Interviewer: What is the target?

Designer: A VOC domain-containing protein from Actinomycetes, possibly just one domain of it.

Interviewer: The target sequence is MALRLGFIGIVTRNMSASLTFYRLLGAAVPERSDEPHVDTRLEDGTVLAWDTIDLIRHLDPGYESPSGGHRIALAFDQGTVSAVDDTYARLVEAGYEGRTKPWDAPWGQRYATVLDPDGNSVDLFAALEN

The starting nanobody, numbered sequentially along its chain, is QVQLQESGGGLVQSGGSLRLSCAASRNDFMIISAGWYRQAPGNQRELVASISYRDNPYYVDSVKGRFTISRDIAENTVYLQMNSLNPEDTAVYYCKGRLASFFGADDYWGKGTQVTVSS

Predicted structure:
């Protein structure tokens, strides 16, 4: 039996804002919902899931929201350099927080960072081409 | 395995009332929305009432005004209050619920509870 990543679970304080963020990022997120749990499958088979804080507290009464800087970042391959820039601009124009504007990183990628509505680090990247 | 379990069925006289309950068999699952369905002998199972996560109810015309669906988050239970019952309400009543856990959400059916309304 080989280890597989089954899903990435995101606890959100604002489902509508989270679904909009990840839809603008490029994920095929279902229509906006008042549901306490939403998920979607990415092209590579990985599942992203969002649970509201209320649902999490029901399932785990001892849940406490994290504090401090991020401990995990999600990085999404945008395919092209222009897609990194376009996605970053689209997210910032929609009111989401840009952390690092697109730049050519020394490790060979066009790279940018935004924060999702819950303060999670979301990186955008694509390979630089000569 | 999580299961939904209905209770509160039975025999009642026409004009009477019953309250059906639907509870999840495990504490690590939450009922986030649900519906009550009924099936009389020889008929298809039909929706009676449903309730969304935001507690917005829906009722089919034949029960509107007589039945009330509700959800108790603390008890993790869904109820169907059935008033002014008549013999046409005789059926097996099934709960269908969307149950959430840390690993996702799915729909589950209960096994049903018999409601019999005598004239």
């Amino acid at each position: 039996m080989a280890l597989r990543l089954g899903f990435i679970g995101i606890v959100t304080r604002n489902m509508s804002a989270s679904l909009t963020f990840y839809r603008l990022l490029g994920a095929a997120v279902p229509e906006r919902s008042d549901e306490p749990h939403v998920d979607t499958r990415l092209e590579d088979g990985t599942v992203l899931a969002w649970d509201t804080i209320d649902l999490i507290r029901h399932l785990d009464p001892g849940y406490e929201s994290p504090s401090g800087g991020h401990r995990i970042a999600l990085a999404f391959d945008q395919g092209t350099v222009s897609a990194v820039d376009d996605t970053y601009a689209r997210l910032v124009e929609a009111g989401y927080e840009g952390r690092t504007k697109p730049w050519d990183a020394p490790w060979g990628q066009r790279y940018a960072t935004v924060l999702d509505p819950d303060g999670n680090s979301v990186d955008l990247f694509a390979a630089l081409e000569n | 395995q999580v299961q939904l379990q209905e209770s509160g069925g039975g025999l009642v006289q026409s004009g009477g009332s019953l309250r059906l309950s639907c509870a999840a068999s495990r504490n690590d699952f939450m009922i986030i929305s649900a519906g009550w369905y009924r099936q009389a002998p020889g008929n298809q199972r039909e929706l009676v009432a449903s309730i969304s996560y935001r507690d917005n109810p829906y009722y089919v015309d034949s029960v509107k005004g007589r039945f009330t669906i509700s959800r108790d988050i603390a008890e993790n239970t869904v109820y169907l209050q059935m008033n002014s019952l008549n013999p046409e309400d005789t059926a097996v009543y099934y709960c269908k619920g969307r149950l959430a856990s840390f690993f996702g959400a799915d729909d589950y059916w209960g096994k049903g509870t018999q409601v019999t309304v005598s004239s």

Where is the site?

Designer: It spans the target's strand residues F7, G9, I10, V11, H37, A49 and D51, helical residues D54, L55, I56, H58 and L59, and loop residues R32, E35, P36 and D60. All structures and binding effects here are computed, and none has been tested experimentally.

Interviewer: What happens with F29I and I32K in CDR1, plus Y53E in CDR2?

Designer: Computed binding goes down. Originally, the binder's I32 and Y53 rest against target P36, while F29 grazes target H58 and L59. The variant has no reliable pose. Two new charges may suit the nonpolar proline ring poorly.

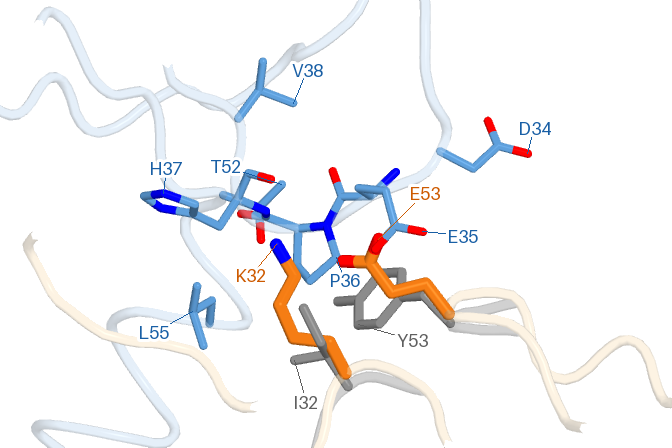
Y53E and I32K, laid onto the earlier pose near target P36, with old side chains gray, new ones orange and target residues blue. In every panel, a dashed line is a polar contact in that particular model; some don't hold up in repeat predictions, and the text doesn't count them.

Interviewer: And Y53F with A105L in CDR3?

Designer: The predicted effect is negative. Y53 loses its hydroxyl, and the small A105, which lies against target H37, becomes bulkier. Crowding is possible, but the placement is too uncertain to tell.

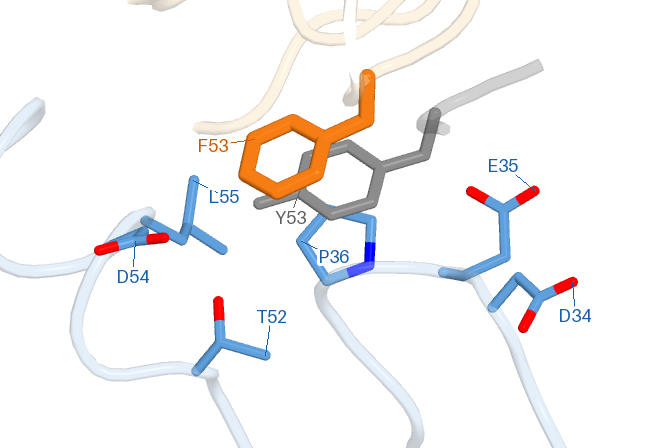
Y53F near target E35, P36 and D54.

Interviewer: What about R98W and S101N, both in CDR3?

Designer: Predicted affinity is lower. In the starting design, R98 only brushes target H37, and S101 brushes target D51 and L59. Those light contacts explain little, and the variant yields no dependable pose.

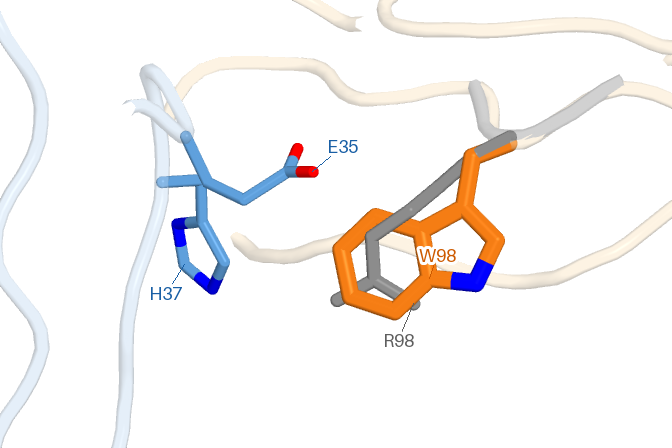
R98W, laid onto the earlier pose beside target E35 and H37.

Interviewer: How does M30L in CDR1 fare with Y53W?

Designer: It is superior by the score and becomes the working design. M30 lies against target L55 and H58, whereas leucine keeps only H58. Tryptophan retains the contact with target P36, and the binder's framework residue I73 now reaches H58 too. The broader ring may improve the fit, though the two mutations can't be separated.

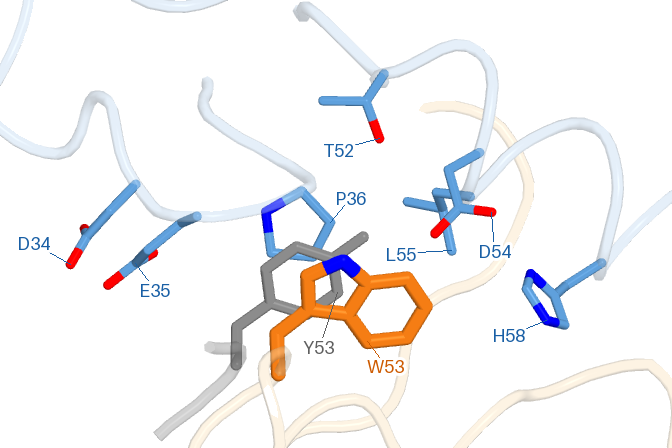
Y53W near target P36, D54, L55 and H58.

Interviewer: What does G104Y do in CDR3?

Designer: Computed binding goes up, so it is carried forward. Both glycine and tyrosine only skim target H37, leaving the gain unexplained by contacts. Replacing a flexible glycine might steady the loop.

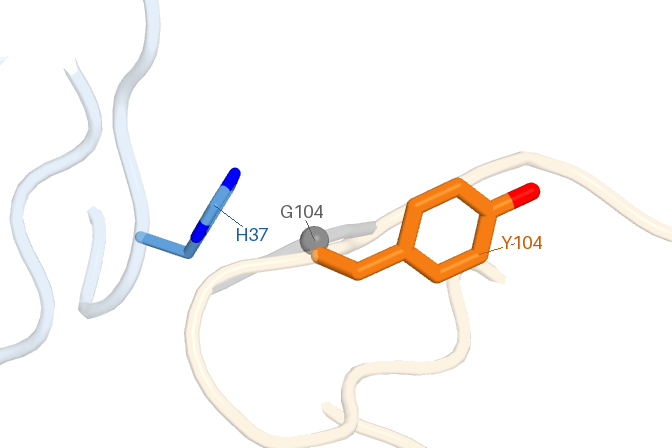
G104Y beside target H37.

Interviewer: And P57T in CDR2?

Designer: Predicted affinity is essentially unchanged. Neither residue makes lasting contact with the target, and the working design keeps proline.

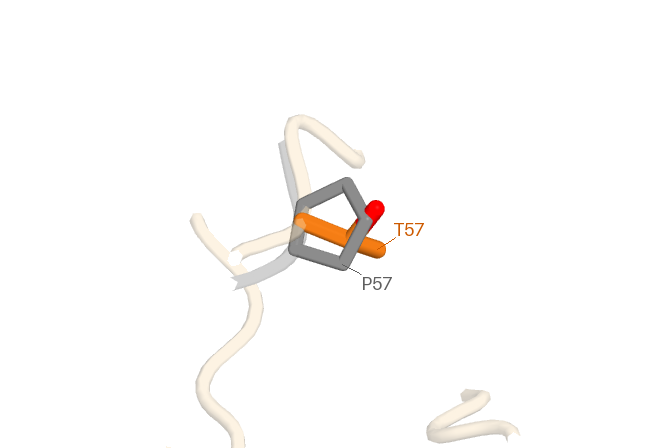
P57T, with no target residue close enough to draw.

Interviewer: What comes of I32L with A105E?

Designer: This design is inferior by the score. Residue 32 still meets target P36, residue 105 still meets target H37, and the binder's R54 even gains a salt bridge to target D34. The contacts don't account for the decline. Leucine's different branching or glutamate's size and charge could be responsible.

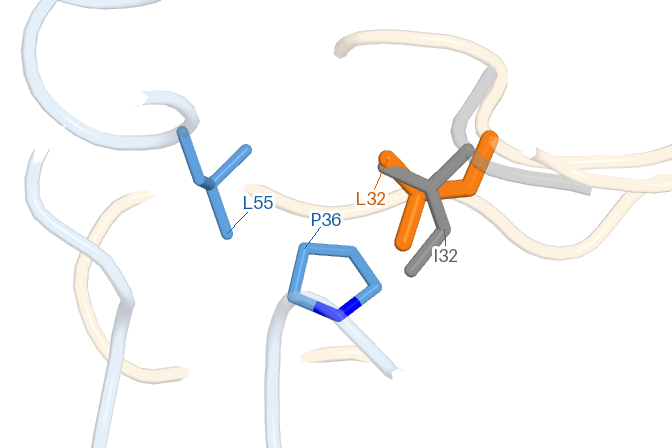
I32L near target P36 and L55.

Interviewer: How about Y58N in the binder's CDR2?

Designer: The predicted effect is about neutral. Neither side chain touches the target consistently, and the working design stays as it is.

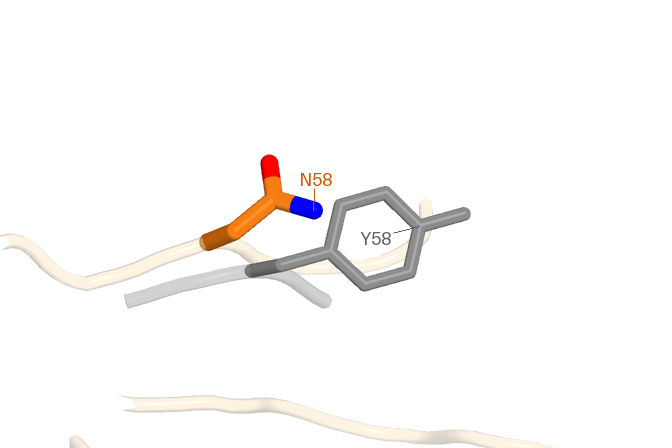
Y58N, with no target residue within drawing range.

Interviewer: What about R54N in CDR2, together with A100M and F103Y in CDR3?

Designer: Computed binding goes down sharply. In the working design, R54 grazes target D34 and A100 sits against target L55. F103 nestles among target F7, G9, I10, V11, A49 and D51, with a backbone hydrogen bond to D51. That largely nonpolar pocket may lack room for a hydroxyl, or methionine may crowd L55. With three mutations and no trustworthy pose, both remain guesses.

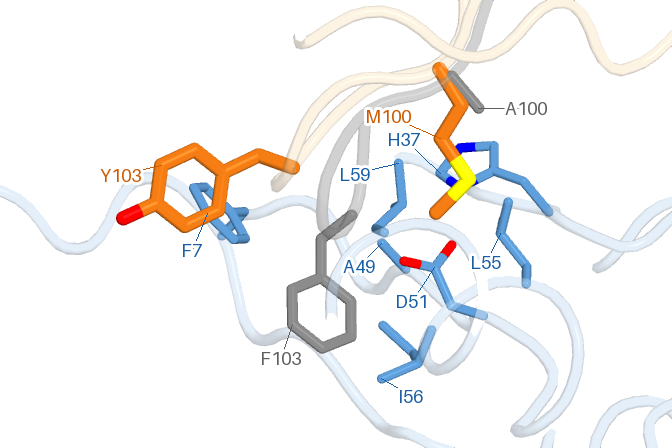
F103Y and A100M, laid onto the earlier pose near target F7, A49, D51 and L55.

Interviewer: And W53V with R54I?

Designer: The predicted effect is negative. W53 now spans target P36 and D54, while valine meets D34, E35 and P36 and loses the helix contact. The binder's I54 presses against target D34, replacing a positive side chain with a nonpolar one beside an acid. Either change could be costly.

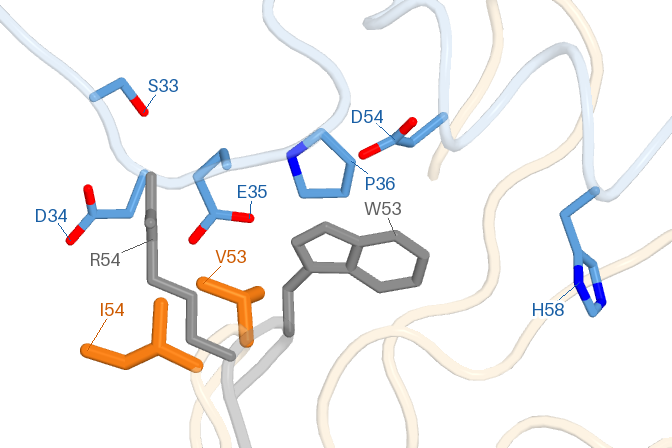
W53V and R54I near target D34, E35, P36 and D54.

Interviewer: What if L30S accompanies W53Y?

Designer: Predicted affinity is lower. Serine trades leucine's packing against target H58 for a hydrogen bond, and the restored tyrosine keeps target P36 but misses D54. The new bond apparently doesn't make up for the lost surface.

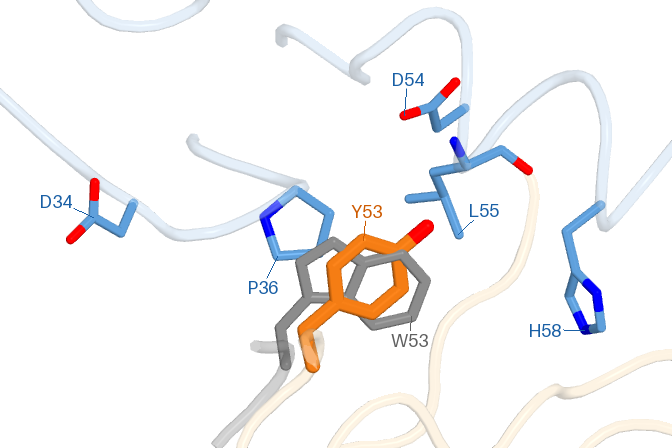
W53Y near target P36, D54 and H58.

Interviewer: How about F29Y, Y58N and the CDR3 mutation F102L?

Designer: Computed binding goes up, and all three enter the working design. Binder residues 29 and 58 have no stable target contact before or after. F102 covers target I56, L59 and D60, whereas leucine keeps only L59, and the neighbouring F103 picks up I56. A smaller residue may let F103 settle more fully. Y58N alone makes little difference, but F29Y and F102L aren't tested separately.

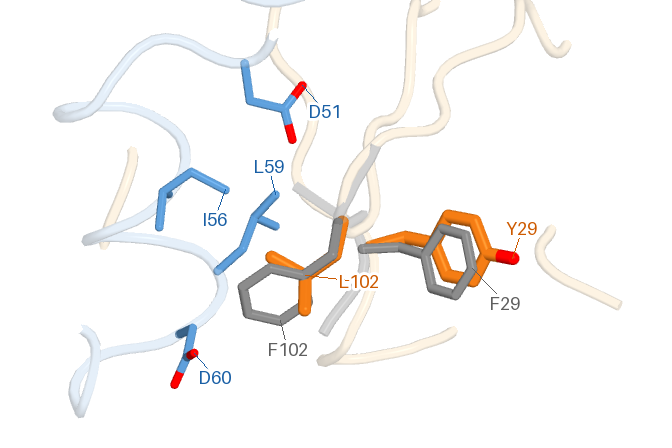
F102L and F29Y, with target D51, I56, L59 and D60.

Interviewer: What happens with L30Y and W53L?

Designer: The design is far inferior by the score. In the working design, W53 contacts target P36, D54, L55 and H58, and hydrogen-bonds to D54. Leucine reaches only E35 and P36 and cannot offer that side-chain bond. Y30 adds target L55 to its H58 contact, but the binder's I73 loses H58. Breaking tryptophan's link from loop to helix is a plausible cause, though Y30 may contribute.

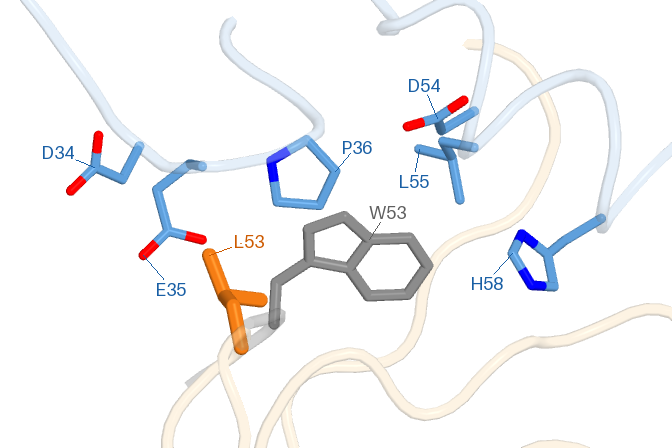
W53L near target E35, P36, D54, L55 and H58.

Interviewer: And S101N with F103A?

Designer: Predicted affinity is much lower. Alanine keeps only target F7, giving up the rest of F103's pocket and the backbone bond to D51. Residue 101 shifts from skimming target D51 and L59 to skimming H37, and A100 leaves target L55 for H37. The binder's R98 gains a salt bridge to target E35. This suggests CDR3 slips once its anchor is removed, although S101N could share the blame.

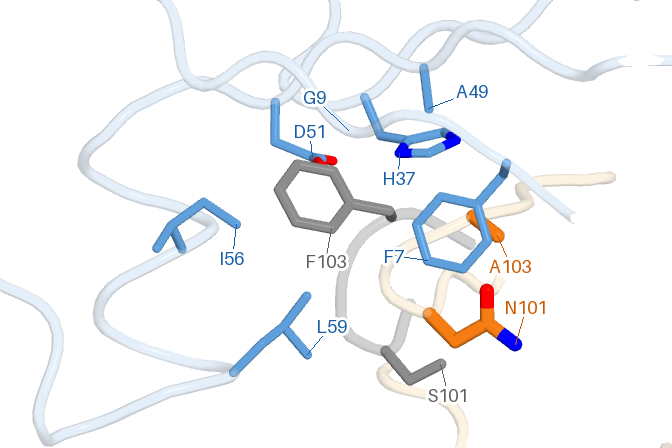
F103A and S101N near target F7, G9, H37, A49 and D51.

Interviewer: What about Y104P and A105P?

Designer: The predicted effect is strongly negative. Y104 brushes target H37 and A105 rests on it, but the variant has no credible pose. Consecutive prolines restrict the backbone and may distort the loop that holds F103.

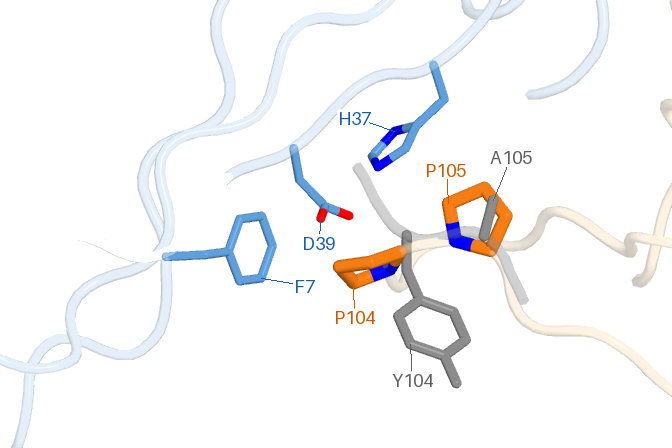
Y104P and A105P, laid onto the earlier pose near target F7, H37 and D39.

Interviewer: Which design comes out best overall?

Designer: The one carrying F29Y, M30L, Y53W, Y58N, F102L and G104Y. It is far superior to the start by the score, with moderate confidence in its modelled interface.

Its sequence is QVQLQESGGGLVQSGGSLRLSCAASRNDYLIISAGWYRQAPGNQRELVASISWRDNPNYVDSVKGRFTISRDIAENTVYLQMNSLNPEDTAVYYCKGRLASLFYADDYWGKGTQVTVSS

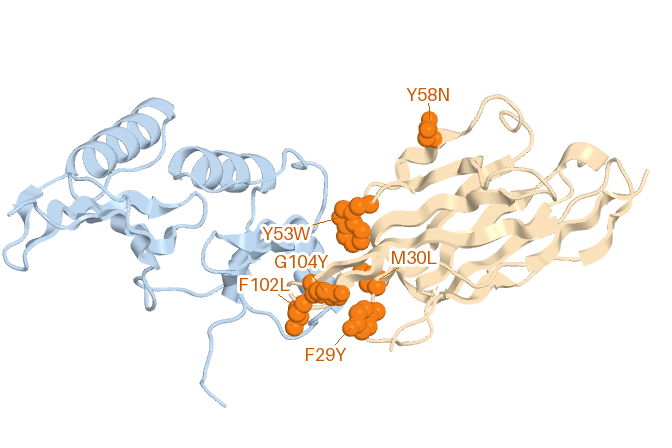
The whole final complex, with the target pale blue, the binder pale orange and side chains that differ from the start as orange spheres.

Interviewer: So what does this target want from a binder?

Designer: The predictions favor two aromatic anchors: phenylalanine at binder position 103, filling the pocket around target F7, V11, A49 and I56, and tryptophan at 53, linking target P36 to the helix and hydrogen-bonding to D54. Medium-sized nonpolar residues support them, with the binder's L30 and I73 on H58, I32 on P36 and L102 on L59. Alanines at 100 and 105 sit against target L55 and H37, and tyrosine is preferred to glycine at 104.

The predictions argue against smaller residues at either anchor, a hydroxyl on 103, bulk at 100 or 105, and paired prolines at 104 and 105, though these warnings all come from combined mutations. A new salt bridge or hydrogen bond doesn't ensure higher predicted affinity, and here it seems a poor trade for lost packing.